# A nanobody against a bacterial CPCC domain protein

The target was a bacterial cysteine-rich CPCC domain-containing protein.

Target sequence: MSGARCPCCGFRTLGERGAFEICPVCFWQDDGQDESDLESVRGGPNGELSLLQARLNFTAFGACAKRLVPHVRRPLDDER

Starting nanobody, numbered sequentially like the target: QVQLQESGGGLVQPGSSLRLSCAASGFTFSPYLMHWVRQAPGKGPEWVSSISASGGTTNYATSVKGRFSISRDNPSKTLYLQMNSLRPEDSAVYYCARELYPYIDGLPGPTAYRGQGTQVTVSS

In silico complex, binder last:
């Protein structure tokens, strides 16, 4: 079982928060954003995405960004 | 095997300059957008800069814009970070990072590989 929940999709896919790990379910790269800076755009691997927009994208089409949809997977049972 | 090796760090005074290098091997370097990321003790990683595969598009975090300059030399498979007007808050281990996929559109994407880093310490 992984240790931390992805802030975008909520599944337990990260070893730890804020370590630039890529969530395999939504492909958000965890730069440490959380509720305190939900609307900020930090740049970098997530590009123009805020965490808020990434969450909305995941709800809409299953990944943090549309171009990443072919790369995601469904969560495993132990990631729920 | 993807390998990235950072070098050029050191102990310097505020206002100094340093140039970091990142030597790439084990993959075709030229089609990948590259990043610099840094991590200070007790903090999570912080993205610093990115450069497109051709070198034509660069992006910087607001904390370093105007002071740092990213560049690359594709024939020598080398990425650089020129750091000017260094401040104590720039002290960190600096890592170069390769994107997971070779995107050609110049937009940043997920990164999966980085080296062991090079230490930069800025103190009086």
């Amino acid at each position: 079982m992984s240790g931390a929940r992805c802030p975008c999709c909520g599944f337990r896919t990260l070893g730890e928060r804020g370590a630039f790990e890529i969530c395999p379910v939504c492909f958000w790269q965890d730069d440490g954003q959380d509720e305190s800076d939900l609307e900020s755009v930090r740049g970098g691997p997530n590009g123009e995405l805020s965490l808020l927009q990434a969450r909305l994208n995941f709800t809409a089409f299953g990944a943090c960004a549309k171009r990443l949809v072919p790369h995601v997977r469904r969560p495993l049972d132990d990631e729920r | 095997q993807v390998q990235l090796q950072e070098s050029g760090g050191g102990l310097v005074q505020p206002g100094s300059s340093l140039r970091l290098s990142c030597a790439a091997s084990g993959f075709t370097f030229s089609p990948y957008l590259m990043h610099w990321v840094r991590q200070a003790p007790g903090k999570g990683p912080e993205w610093v800069s990115s450069i497109s595969a051709s070198g034509g598009t660069t992006n910087y975090a607001t904390s370093v814009k105007g002071r740092f300059s990213i560049s690359r030399d594709n024939p020598s498979k080398t990425l650089y970070l020129q750091m000017n007007s260094l401040r104590p808050e720039d002290s960190a281990v600096y890592y170069c990072a390769r994107e997971l996929y070779p995107y050609i559109d110049g937009l940043p994407g997920p990164t999966a590989y980085r080296g062991q880093g090079t230490q930069v310490t800025v103190s009086s």

Each mutation's effect was inferred from predicted structures, so contacts and outcomes alike were computed, not measured.

## CDR3 beside target Q29 and R67

The first round made T111H in CDR3 of the starting template, and predicted affinity fell sharply. T111 had rested against target P45 and hydrogen-bonded to target Q29 through both backbone and side chain. With histidine, the nanobody could not be placed reliably, perhaps because the ring was too bulky for the site.

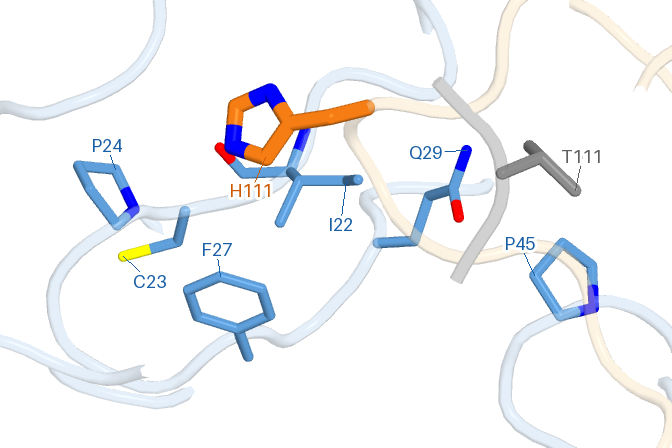
T111H laid onto the template's pose, with the old side chain gray, the new one orange and target residues, including Q29 and P45, blue. In every panel, a dashed line is a polar contact in that particular model; the text follows the consensus of the predictions, so the two can differ.

D105Y, also in CDR3, was predicted to bind far more weakly. It removed a salt bridge to target R67, which a large neutral ring apparently could not replace, and no dependable complex emerged.

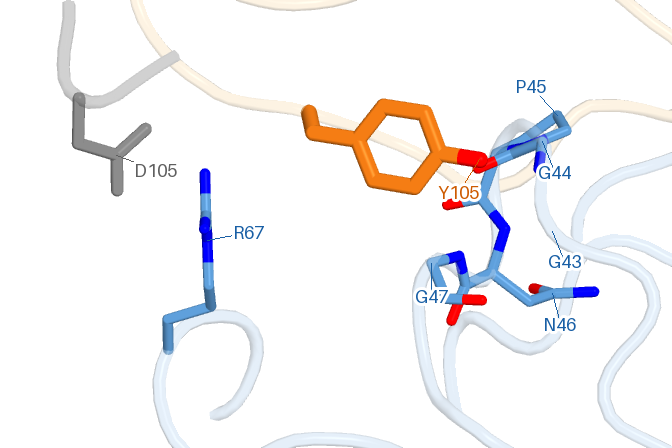
D105Y laid onto the template's pose, near target P45, N46 and R67.

D105N likewise underperformed badly in silico and left the binding geometry uncertain. Asparagine is close to aspartate in size and shape, so the likely need was the negative charge facing target R67.

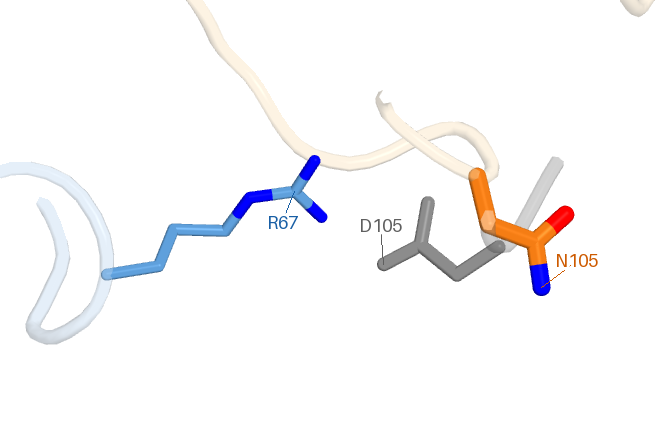
D105N laid onto the template's pose, beside target R67.

## Around target P45 and F27

In CDR1, H35G made the modelled interaction much weaker. H35 had only grazed target G44 and P45, too little to explain the loss of a well-defined complex. Its ring may have supported the nanobody's own loops.

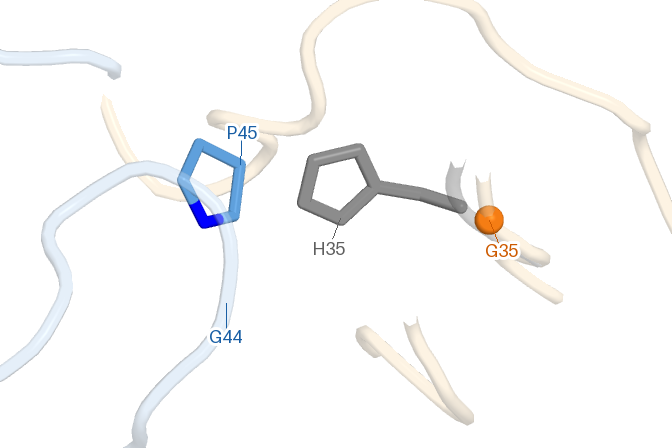
H35G overlaid on the template, with target G44 and P45.

The CDR3 mutation L100S was predicted to diminish binding greatly. Leucine had lain against target F27, whereas the serine variant found no convincing position. A small polar side chain probably left that hydrophobic surface uncovered.

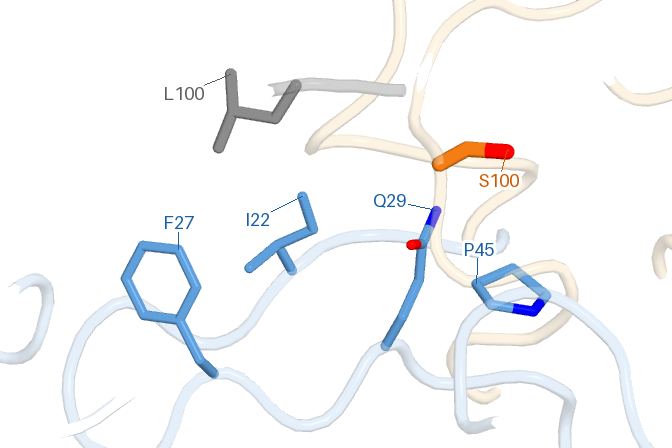
L100S overlaid on the template, near target I22, F27 and Q29.

With L100F, predicted affinity again fell steeply, and the placement was again doubtful. Hydrophobicity alone was evidently insufficient: the site beside target F27 seemed to suit leucine's size and shape better than a flat ring.

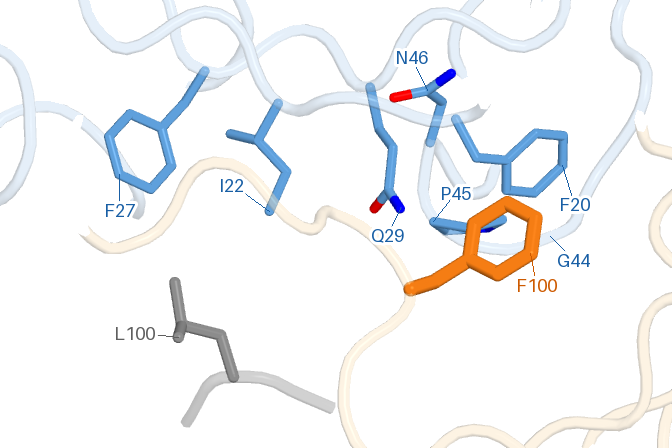
L100F overlaid on the template, near target F20, I22 and F27.

P110W, further along CDR3, was predicted to bind much more weakly. Proline had nestled among target I22, F27 and L68, and tryptophan gave no trustworthy arrangement. It may have overfilled this hydrophobic patch while removing proline's restraint on the loop.

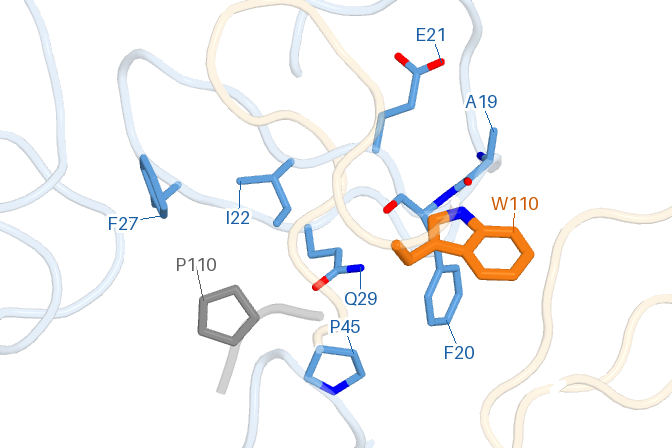
P110W overlaid on the template, near target F20, I22 and F27.

Next door, G109N strongly underperformed in silico. Glycine's faint contact with target P45 did not explain why the variant could not be positioned. The loop may have needed backbone angles that glycine adopts most easily.

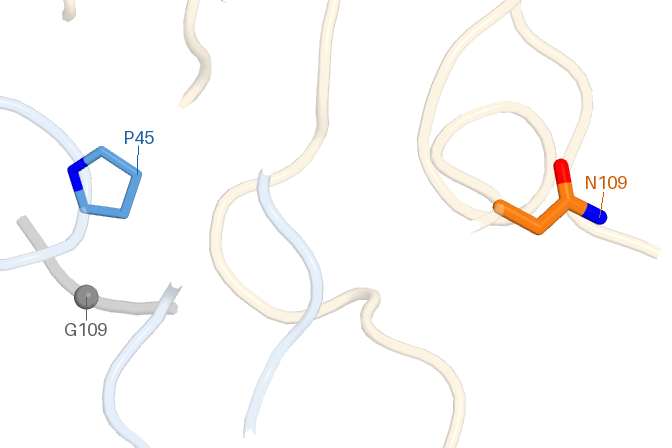
G109N overlaid on the template, beside target P45.

T111I was predicted to boost binding and became the template. Isoleucine gave up the side-chain hydrogen bond to target Q29 but kept the backbone one, stayed against target P45 and gained contact with target F20. Branched like threonine but nonpolar, it probably extended the hydrophobic contact in a shape that histidine could not offer.

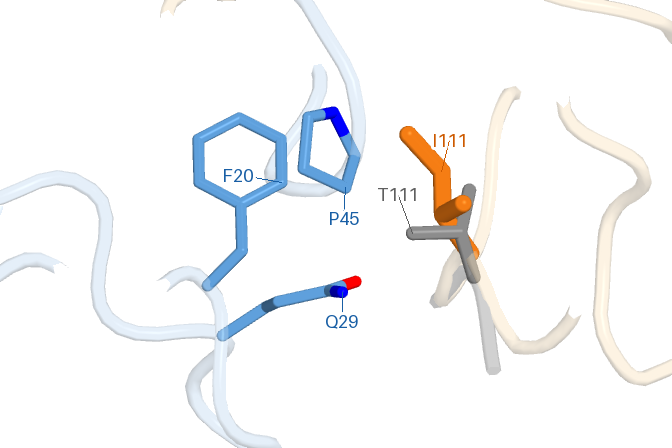
T111I with target F20, Q29 and P45.

On this template, H35W in CDR1 made the modelled interaction far weaker. Histidine had merely brushed target G44, and the tryptophan variant had no reliable placement. With both glycine and tryptophan disfavored, a size-sensitive structural role for H35 seemed plausible.

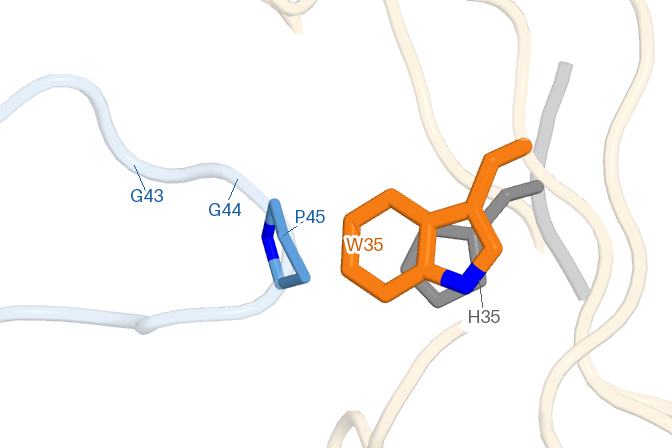
H35W with target G43, G44 and P45.

## CDR3 along the target helix

Predicted affinity dropped steeply with G109I. Glycine had made only glancing contact with target P45 and R67, and isoleucine yielded no credible complex. As with asparagine, the cause may have been a strained or crowded loop.

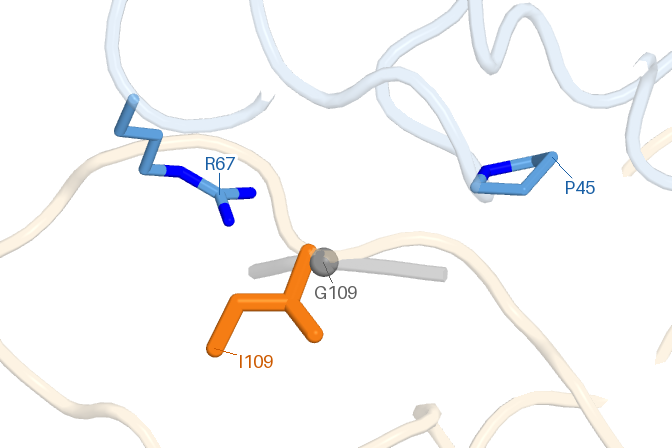
G109I with target P45 and R67.

Y101F was predicted to bind more tightly and joined T111I in the template. Tyrosine had leaned on target H71 and hydrogen-bonded to it. Phenylalanine lost that bond but lay against both target H71 and F27, suggesting that the ring's fit mattered more than the hydroxyl.

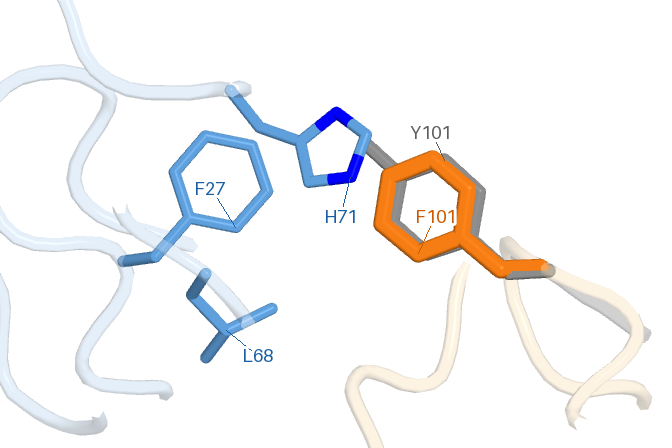
Y101F with target F27, L68 and H71.

The next round, G109W, was predicted to diminish binding severely. Where glycine had skimmed target P45 and R67, tryptophan pressed against target R67 and L68, but binder F101 lost its contact with target F27. The added bulk appeared to disturb the loop's fit, costing more than the new contacts supplied.

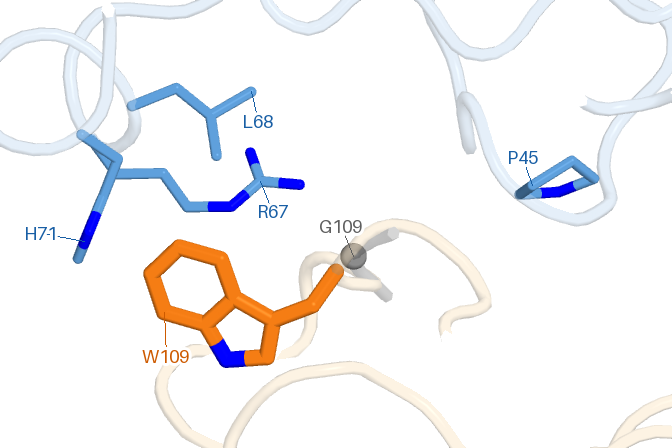
G109W with target P45, R67, L68 and H71.

Y103D outperformed the template in silico and was carried forward. Tyrosine had lain along target R67, whereas aspartate made no persistent target contact, and binder P108 also lost touch with target G47. The contacts therefore did not explain the gain. Longer-range attraction between the new negative charge and target R67 was one possibility.

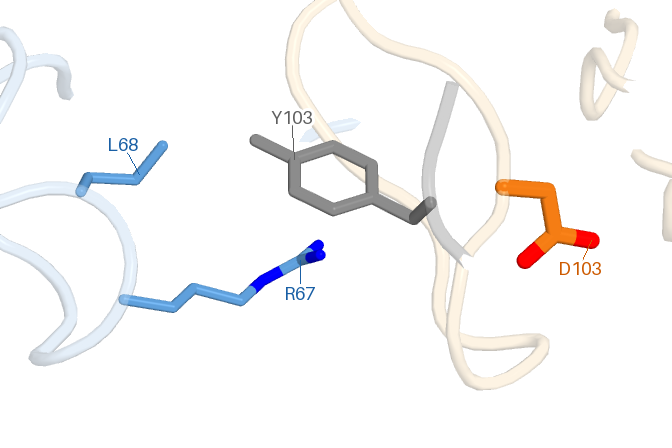
Y103D with target R67 and L68.

P110W was tried again on the updated template, and the modelled interaction once more became much weaker. Proline had still been seated against target I22, F27 and L68, and tryptophan again left the complex ill-defined. The accumulated mutations had apparently made no room for it.

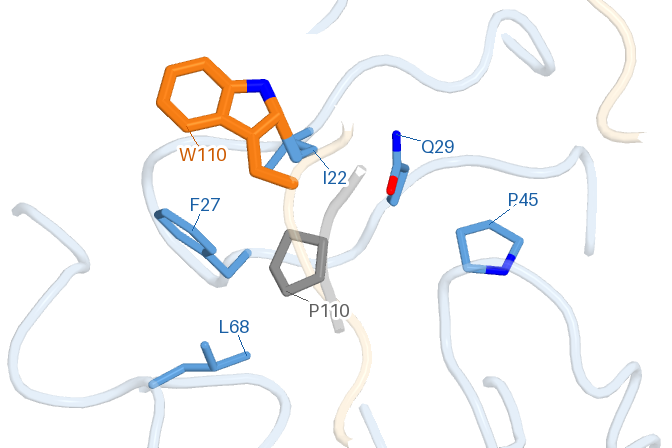
P110W with target I22, F27 and L68.

L107Y left predicted affinity essentially unchanged and was not kept. Leucine's backbone had hydrogen-bonded to target R67. Tyrosine instead lay against target G47, E48 and R67 and hydrogen-bonded to the backbone of that glutamate, in what seemed an even exchange.

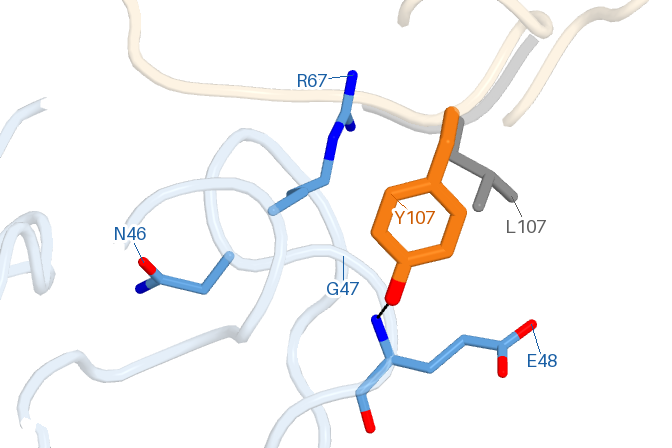
L107Y with target N46, G47, E48 and R67.

## The whole interface

The best design of the series carried Y101F, Y103D and T111I. It was predicted to bind far more tightly than the starting nanobody, with a confidently modelled interface.

Final sequence: QVQLQESGGGLVQPGSSLRLSCAASGFTFSPYLMHWVRQAPGKGPEWVSSISASGGTTNYATSVKGRFSISRDNPSKTLYLQMNSLRPEDSAVYYCARELFPDIDGLPGPIAYRGQGTQVTVSS

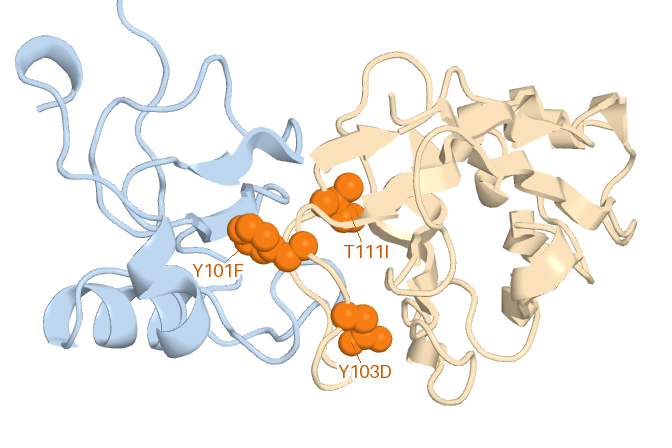
The final complex, with the target pale blue, the binder pale orange and side chains that differ from the start as orange spheres.

The predictions favored closely fitted nonpolar side chains over the target's hydrophobic surface. In CDR3, that meant L100 on target F27, the aromatic F101 on target F27 and H71, the compact P110 among target I22, F27 and L68, and the branched I111 on target F20 and P45, with its backbone bonded to target Q29. The framework contacts were never varied: binder V37 and P45 covered target F20, and binder W47 lay over target G43, G44 and P45.

Around target R67, the predictions favored negative charge, with binder D105 forming a salt bridge and aspartate preferred to tyrosine at binder position 103. The backbones of binder L107 and P108 also hydrogen-bonded to that arginine, although position 107 tolerated tyrosine.

They disfavored neutralizing binder D105, shrinking L100 to a polar residue, and placing aromatic rings at binder positions 100, 110 or 111. They also favored keeping binder H35 and G109, which made little contact with the target yet tolerated none of the replacements tried.